Shaping a minibinder against dihydroneopterin aldolase

The surface that the binder covered on dihydroneopterin aldolase had two main parts. One was a stretch of helix, loop and strand carrying a histidine, a glutamate and a run of glutamines. The other was a loop that exposed an aspartate, an alanine and several backbone groups.

Target sequence: MRNFGQITGHRIVFKQLSFPVSIGVLPHEREGQQQLLIDLEIELRPDMPDPQEDVAKVLNYDGIRGRIVALAQAKHHNLLESLGRELLSIFEDERDIIRVRLSVQKPDVYADIAAVGYEIDYAWDR

Starting binder, a helical protein of 94 residues: DPFLYRLLRFIVRRYGRRVPRRDRIALDNVRRALRRARANGGRLAPEEQGYALRQAARALSFSRRQVRQYLRIVARYRGNLRRARAAFRRLMAQ

Modelled complex:
Amino acid sequence: MRNFGQITGHRIVFKQLSFPVSIGVLPHEREGQQQLLIDLEIELRPDMPDPQEDVAKVLNYDGIRGRIVALAQAKHHNLLESLGRELLSIFEDERDIIRVRLSVQKPDVYADIAAVGYEIDYAWDR
Amino acid sequence: DPFLYRLLRFIVRRYGRRVPRRDRIALDNVRRALRRARANGGRLAPEEQGYALRQAARALSFSRRQVRQYLRIVARYRGNLRRARAAFRRLMAQ
Repeated sequence: MRNFGQITGHRIVFKQLSFPVSIGVLPHEREGQQQLLIDLEIELRPDMPDPQEDVAKVLNYDGIRGRIVALAQAKHHNLLESLGRELLSIFEDERDIIRVRLSVQKPDVYADIAAVGYEIDYAWDR
Repeated sequence: DPFLYRLLRFIVRRYGRRVPRRDRIALDNVRRALRRARANGGRLAPEEQGYALRQAARALSFSRRQVRQYLRIVARYRGNLRRARAAFRRLMAQ
């Protein structure tokens, strides 16, 4: 490949990851599950090497998806804020991840609002 | 105002048997909302009204366009259950 510039950013993006969770403090929210929506941007270190068609050399986003779902479904969460902060732990041991933008959303709170959410921009000093 | 209770009850009775397994959580949520409303004089709590409407749309697997049409029916025909039910049937026949 001829070098006509350089890659300055690498991201894995989850758009509209949806699954049921037990979340919220209202009586109806404690009695059943509701859909949670997650938008996630995972920024990788800028010097990520060429994976050379080797799946073992890229971030295992399916594993990350599974851990997100498992953590969110493990217990009742009172607040979007608390769940969002707990989800950050998933990325702690991923040395290639330098920043995330995480949005946790309830799509079913209001008829006239598409979703209500909490969003975190978080960076590690790696 | 029992309008939302009666409309949602109609929806569940008429279409609830057709809800696939993947939408069963949403259907169960609507049924719980209806049970609470019946115990409350046929009235959904204000904070539950949007939730119940959204859960019904989810149980029926409505697209974004269908959700907009559905919510428009609720708003336009509020207080007129017969017209709201007729409009909802037309939406489902599309």

The binder's helix 2 lay against target P20, H28, E31 and Q33. Its helix 3 reached from target L26, H28 and Q35 across to the loop running from P107 to A114, and its helix 4 touched that loop at A111. All structures and all shifts in binding described here came from computation, not experiment. Each mutant was made from the best design so far and compared with it, and changes always name binder residues.

1. Y51W+R58K altered two residues of helix 3. Y51 had rested against target H28, while R58 had packed against target Q35 and formed a salt bridge with D108. The modelled interaction became much weaker, and the starting design was kept. The mutant could not be placed reliably on the target. Tryptophan may have been too bulky, or lysine a poor substitute for arginine's broad guanidinium group, but the two effects could not be separated.

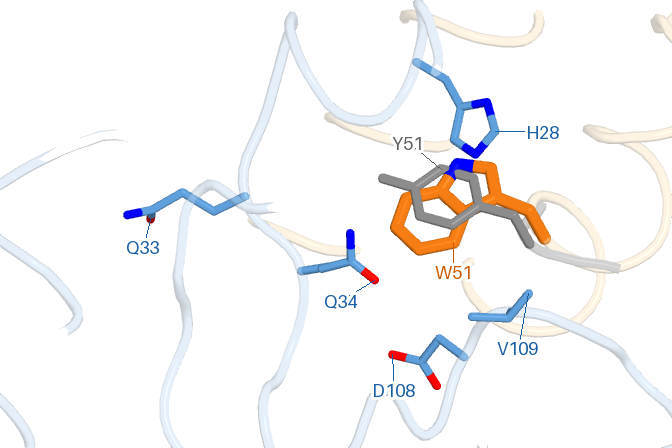
Y51W near target H28, Q34 and D108, with the old side chain in gray, the new one in orange and target residues in blue. In every panel, a dashed line is a polar contact in that particular model; a bond that most other predictions lack is treated as absent in the text.

2. N29D replaced a helix 2 asparagine that had hydrogen-bonded to the backbone of target Q33. This single change left the modelled interaction far weaker, with no dependable binding position, and it was dropped. Aspartate has nearly the shape of asparagine, but it is charged and lacks the amide NH2. The site probably needed a hydrogen-bond donor, and a negative charge near target E31 may have added to the cost.

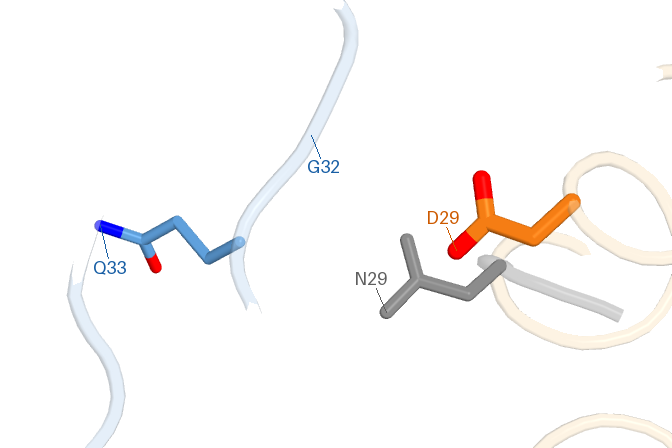
N29D beside target G32 and Q33.

3. I25V+N29M+E48L changed three contact residues. I25 had lain against target P20 and Q33, N29 had bonded to the Q33 backbone, and E48 had touched target H28. The modelled interaction was much weaker, and none of the changes was kept. No trustworthy arrangement of the complex emerged. Methionine's side chain cannot donate the hydrogen bond that asparagine appeared to supply, which fitted mutant 2, although either of the other changes could have contributed.

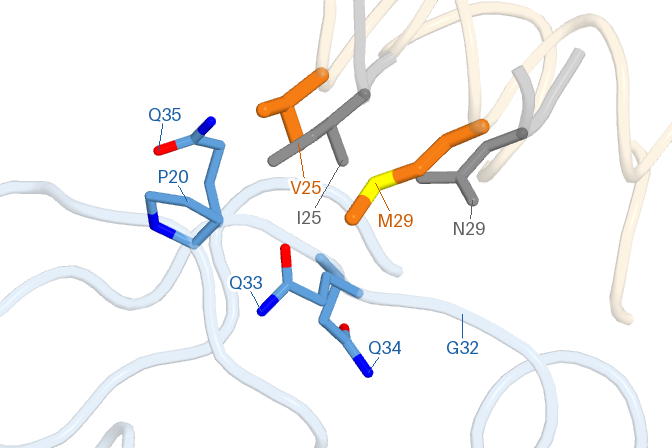
N29M and I25V with target P20 and the stretch from G32 to Q35.

4. V67Y put a tyrosine on helix 4, where valine had made no lasting contact with the target. The modelled interaction got stronger, and this became the best design so far. Y67 formed a hydrogen bond to the backbone of target A111, and binder R54 gained one to the backbone of target P107. The longer side chain apparently spanned a gap that valine could not, giving helix 4 a polar hold on the loop.

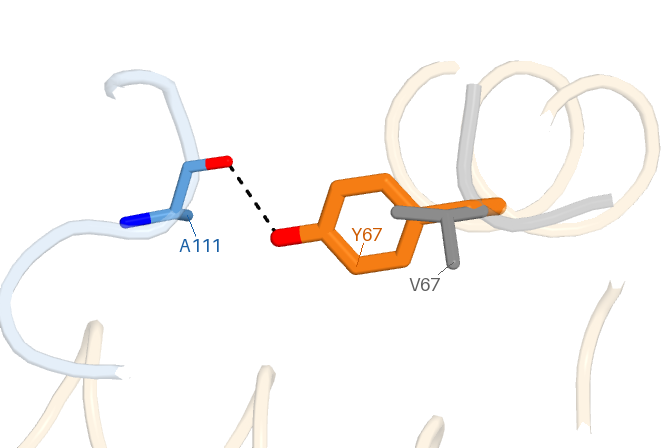
V67Y and target A111.

5. Y51F+Y70F+L81P combined changes in helices 3, 4 and 5. Y51 by now lay against both H28 and D108 of the target, whereas Y70 and L81 had no regular partner there. The result was a much stronger modelled interaction, and all three changes were carried forward. F51 kept its neighbors and added target Q34, while F70 and P81 stayed off the interface. Losing the hydroxyl may have let the ring at 51 settle more closely, but the other changes could have helped by adjusting the binder's fold.

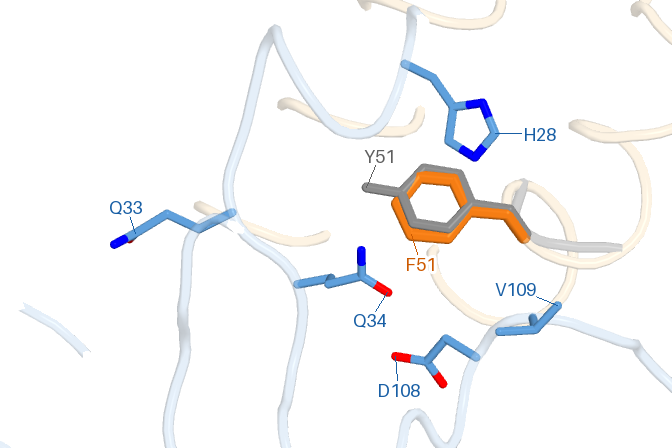
Y51F among target H28, Q33, Q34, D108 and V109.

6. R85Q removed a positive charge from helix 5, at a position with no persistent target contact. The modelled interaction was essentially unchanged, so R85 stayed. Glutamine did not engage the target either, which suggested that this charge lay too far away to matter.

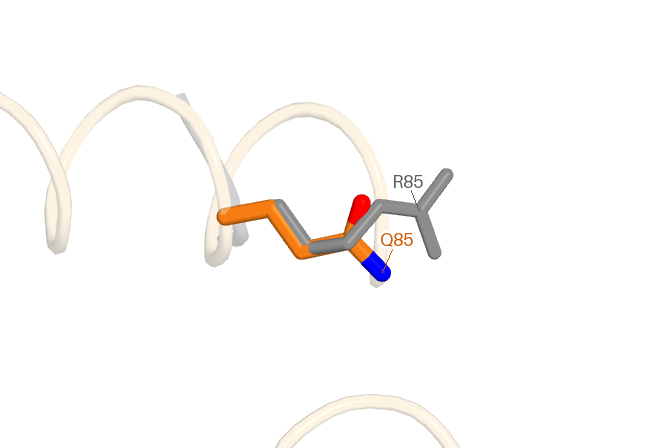
R85Q, with no target residue near enough to be drawn.

7. Q66A shortened a helix 4 residue that sat next to binder Y67 but had no steady hold on the target itself. The modelled interaction weakened sharply, and the mutant was set aside. A66 made no contact of its own, yet three other binder residues lost links to target A111: the backbone hydrogen bonds from R54 and Y67, and the packing of L71. The effect thus seemed indirect, perhaps a shift in how this particular sequence presented its helices to the loop.

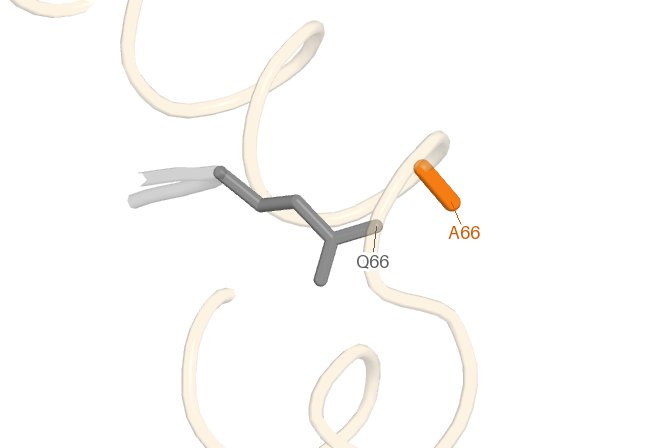
Q66A, with the earlier binder laid onto the new pose and no target residue within drawing range.

8. P46Q exchanged a helix 3 proline that had not been part of the interface. It made no appreciable difference to the modelled interaction, and proline was retained. Q46 also stayed clear of the target. Proline restricts the backbone far more than glutamine does, but that restriction appeared unimportant here.

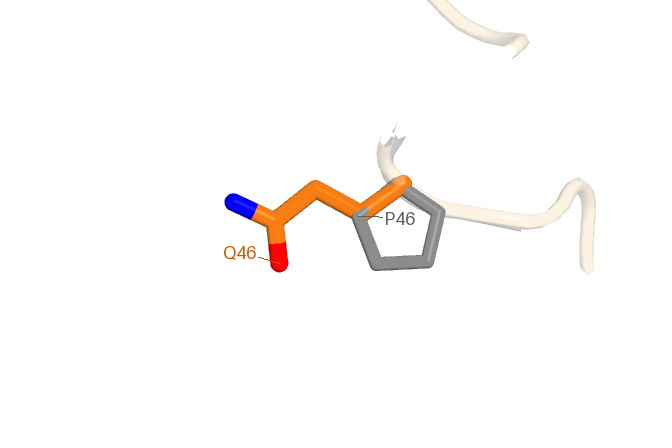
P46Q, with no target residue close enough to appear.

9. L71H replaced the helix 4 leucine that had packed against target A111. The modelled interaction stayed about level, and the change was not adopted. Histidine preserved the A111 contact and also reached target D112. Touching an additional residue brought no evident benefit, possibly because the contact only made up for the loss of leucine's nonpolar surface.

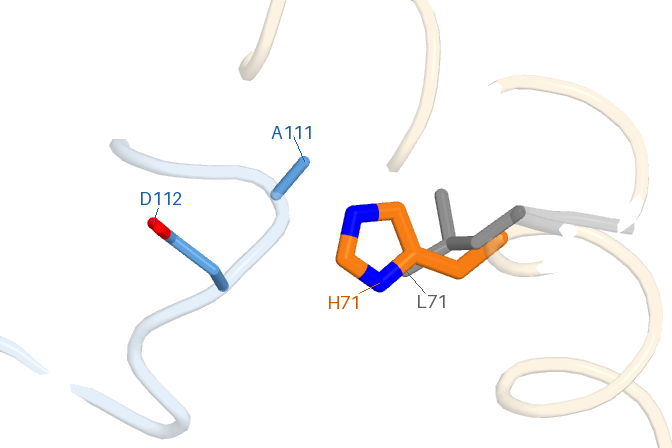
L71H next to target A111 and D112.

10. E47Q+Q55R+Y67F involved both parts of the site. E47 had lain against target L26, Q55 had hydrogen-bonded to target D108, and Y67 had both touched target A111 and bonded to its backbone. A far weaker modelled interaction followed, and the changes were discarded. The binder's placement was too uncertain to read new contacts. Phenylalanine lacks the hydroxyl that bonded to A111, and arginine might have crowded a spot where binder R54 and R58 already met D108, but no one change could be blamed.

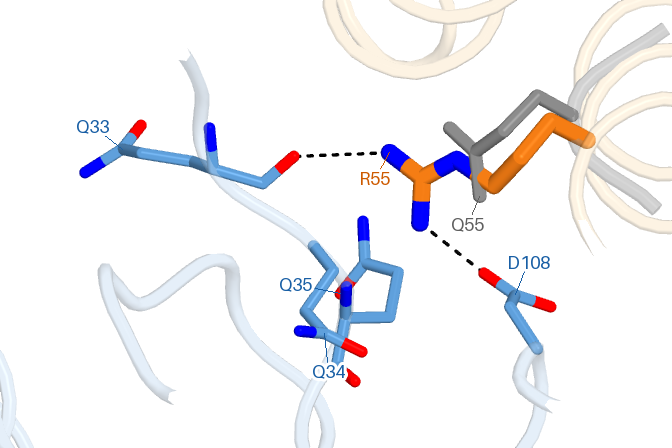
Q55R with target Q33, Q34, Q35 and D108.

11. R36E+E48R+L71V reversed two charges and shortened a leucine. R36 had formed a salt bridge with target E31, both R36 and E48 had touched target H28, and L71 had rested on target A111. The modelled interaction came out much weaker, so the best design so far stood. E36 now placed a negative charge close to E31, R48 still lay against H28, and V71 only grazed A111. Binder R54 also lost its bond to the A111 backbone. Charge repulsion and a looser fit at the loop were both plausible causes.

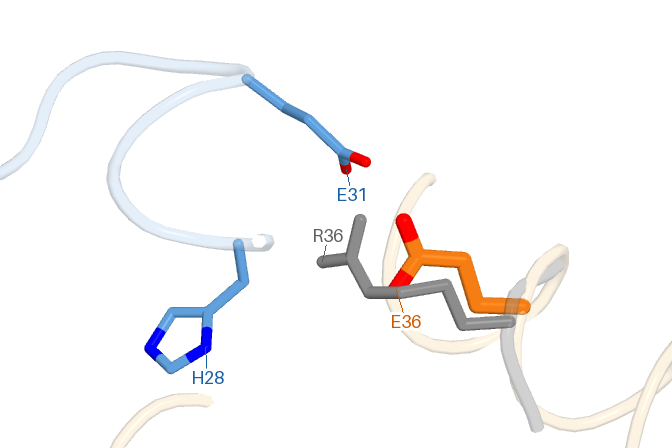
R36E facing target H28 and E31.

12. F51H+R54H placed two histidines on helix 3. F51 had nestled among target H28, Q34 and D108. R54 had lain along target D108 and A111 while hydrogen-bonding to the backbone of P107, Y110, A111 and I113. The pair made the modelled interaction much weaker and was not kept. No credible binding mode remained. Histidine probably could not match arginine's reach and multiple donors, and it is more polar than phenylalanine, though neither change was tested alone.

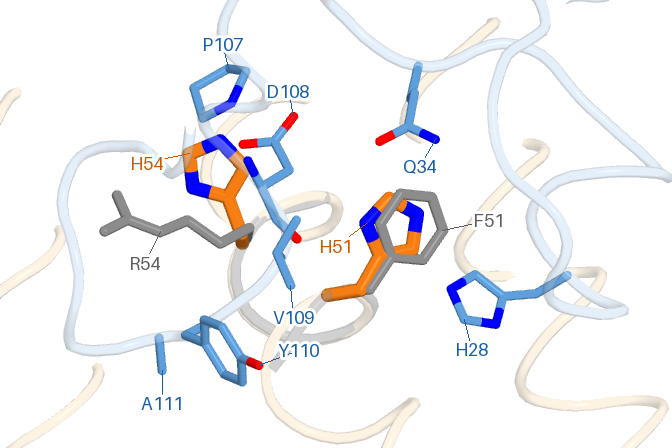
R54H and F51H laid onto the earlier design's pose, with target H28, Q34 and P107 through A111.

13. D23Q+Q66A paired a change in a binder loop with the helix 4 change from mutant 7. Neither old residue had been in stable contact with the target. The modelled interaction grew stronger, and both changes entered the best design so far. Q23 and A66 also lay off the interface, so direct contacts did not explain the gain. This mutant differed from mutant 7 only by D23Q, which therefore appeared to help when A66 was present. A change that fared badly alone could still belong to a useful combination.

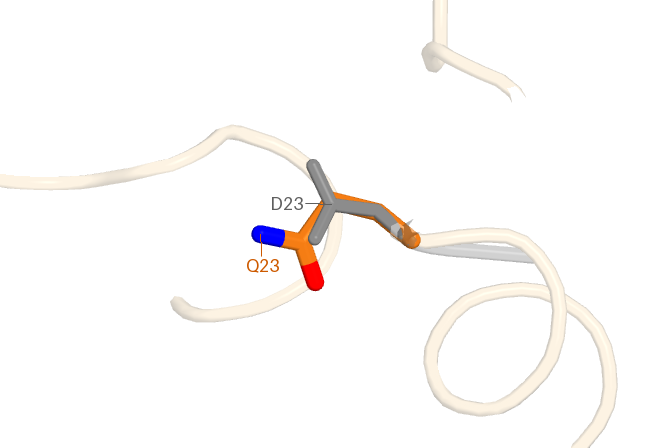
D23Q, with no target residue near enough to be shown.

14. P46Q+R64P took a proline out of helix 3 and put one into helix 4, at positions that had not engaged the target. The modelled interaction was neither clearly stronger nor weaker, and the pair was left behind. Neither new residue found a target partner. Proline often disrupts a helix, but position 64 seemed to accommodate it.

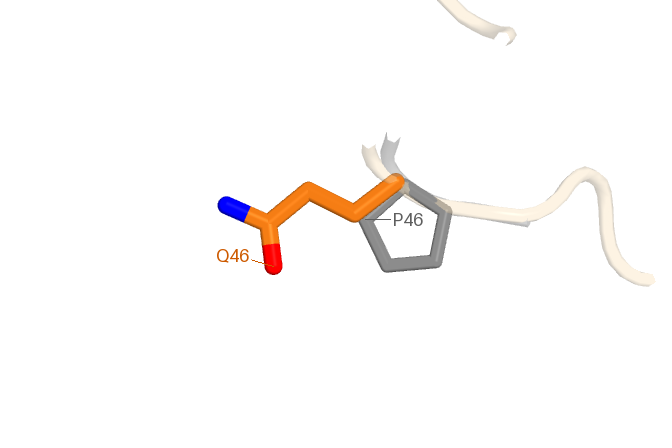
P46Q on the binder, with no target residue in drawing range.

15. A66Q+Y67V restored two starting residues on helix 4. A66 had no target partner, while Y67 had packed against target A111 and bonded to its backbone. The modelled interaction got weaker, so A66 and Y67 remained. Neither restored residue held on to the target. Loss of the tyrosine's reach was the likely reason, in agreement with mutant 4, although position 66 may have played a part.

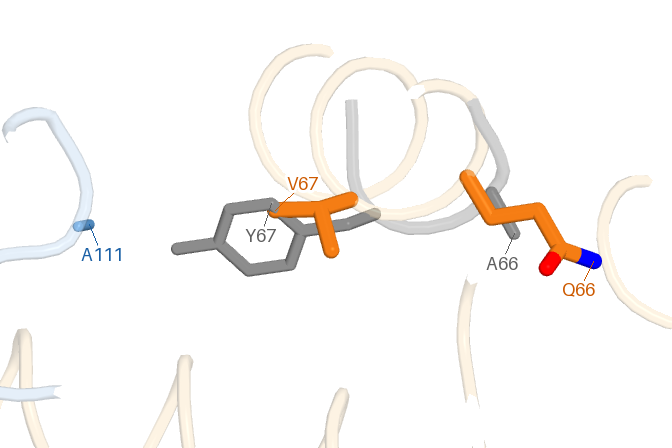
Y67V and A66Q with target A111.

16. N29S put a smaller polar residue in place of the asparagine bonded to the backbone of target Q33. This weakened the modelled interaction, and asparagine was kept. Serine scarcely reached Q33. Its hydroxyl can donate a hydrogen bond, but the side chain was probably too short. Taken with the aspartate and methionine mutants, this suggested that position 29 needed both a donor and enough length to deliver it.

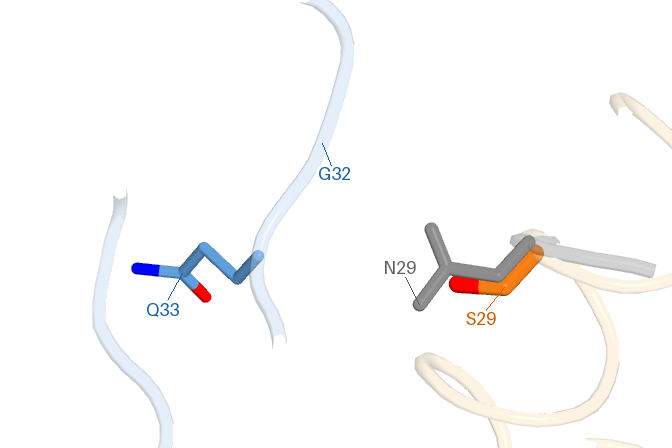
N29S beside target G32 and Q33.

17. R32T replaced a helix 2 arginine that had lain against target E31. The modelled interaction was weaker, and the change was rejected. Threonine made only glancing contact with E31. A long, positive side chain presumably suited this acidic neighbor better, and threonine's branching near the backbone is also less favorable in a helix.

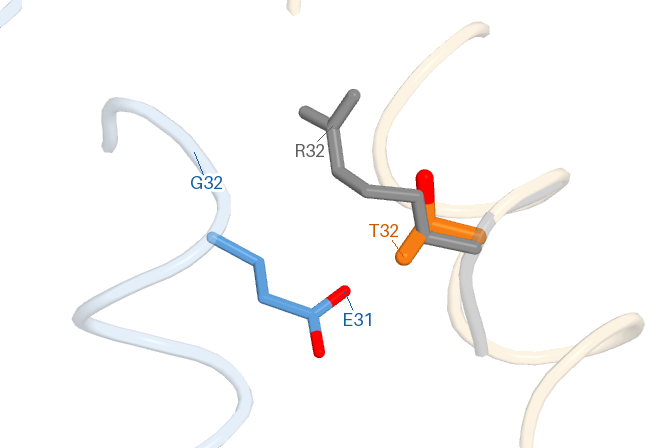
R32T near target E31 and G32.

18. E47L put a nonpolar residue on helix 3, where glutamate had rested against target L26. The modelled interaction held about steady, and E47 stayed. Leucine packed against L26 as well. Pairing two leucines offered no clear advantage, which suggested that this contact depended little on charge or polarity.

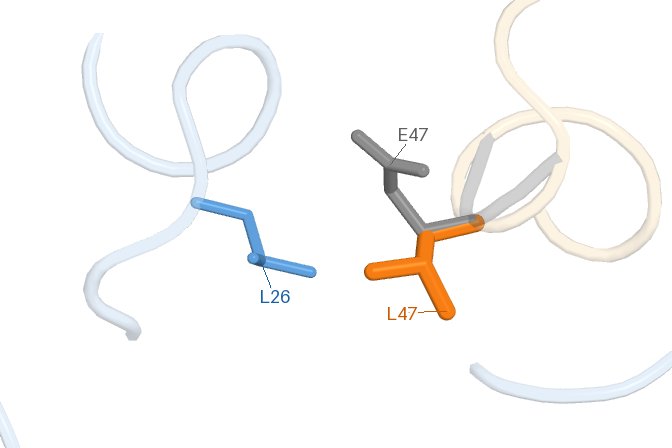
E47L and target L26.

19. L71F introduced an aromatic ring where leucine had touched target A111. The modelled interaction remained much the same, and leucine was retained. Like histidine in mutant 9, phenylalanine contacted both A111 and D112 of the target. The position appeared to accept quite different side chains, provided they were large enough to reach the loop.

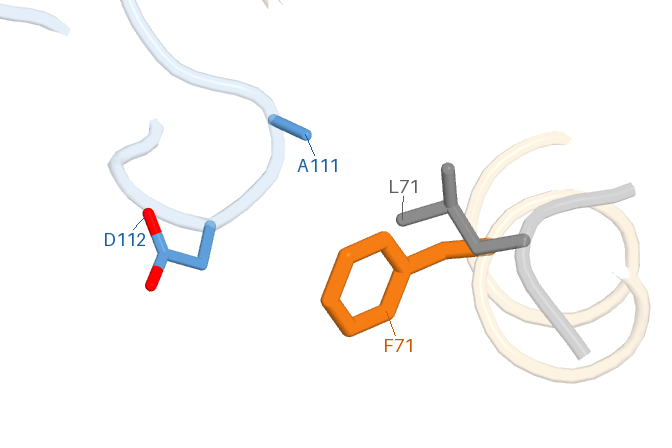
L71F next to target A111 and D112.

The best design overall was mutant 13, which carried D23Q+Y51F+Q66A+V67Y+Y70F+L81P relative to the start. Its modelled interaction was much stronger than that of the starting binder, and its interface was predicted with confidence. Of the six changed residues, only F51 and Y67 consistently touched the target.

Final sequence: DPFLYRLLRFIVRRYGRRVPRRQRIALDNVRRALRRARANGGRLAPEEQGFALRQAARALSFSRRAYRQFLRIVARYRGNPRRARAAFRRLMAQ

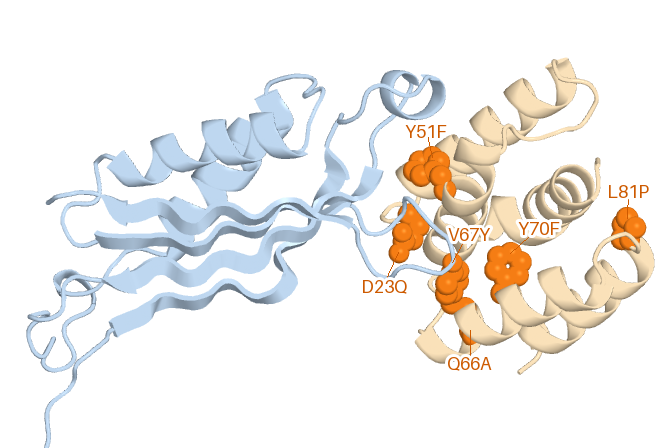
The whole final complex, with the target in pale blue, the binder in pale orange and side chains that differ from the start as orange spheres.

The predictions favored a binder that gripped the target's exposed backbone with side chains of sufficient reach. Binder R54 bonded to the backbone of target Y110, A111 and I113, Y67 to that of A111, and N29 to that of Q33. Single changes supported tyrosine at 67 and asparagine at 29, whereas the case for arginine at 54 rested on its contacts and a double mutant. The target's acids were met by positive or polar binder residues: R32 and R36 at E31, and Q55 and R58 at D108. Nonpolar packing completed the interface, with binder F51 among target H28, Q34 and D108, binder I25 on target P20 and Q33, and leucine or a ring at 71 against target A111. Binder position 47 accepted glutamate or leucine.

The predictions argued against aspartate or serine at binder position 29 and against a short side chain at 32 or 67. With less certainty, because the changes came in groups, they also disfavored an acid at 36, tryptophan or histidine at 51, loss of the hydroxyl at 67, and replacement of R54, Q55 or R58. Positions off the interface, such as 23 and 66, could still shift predicted binding and were best judged in combination.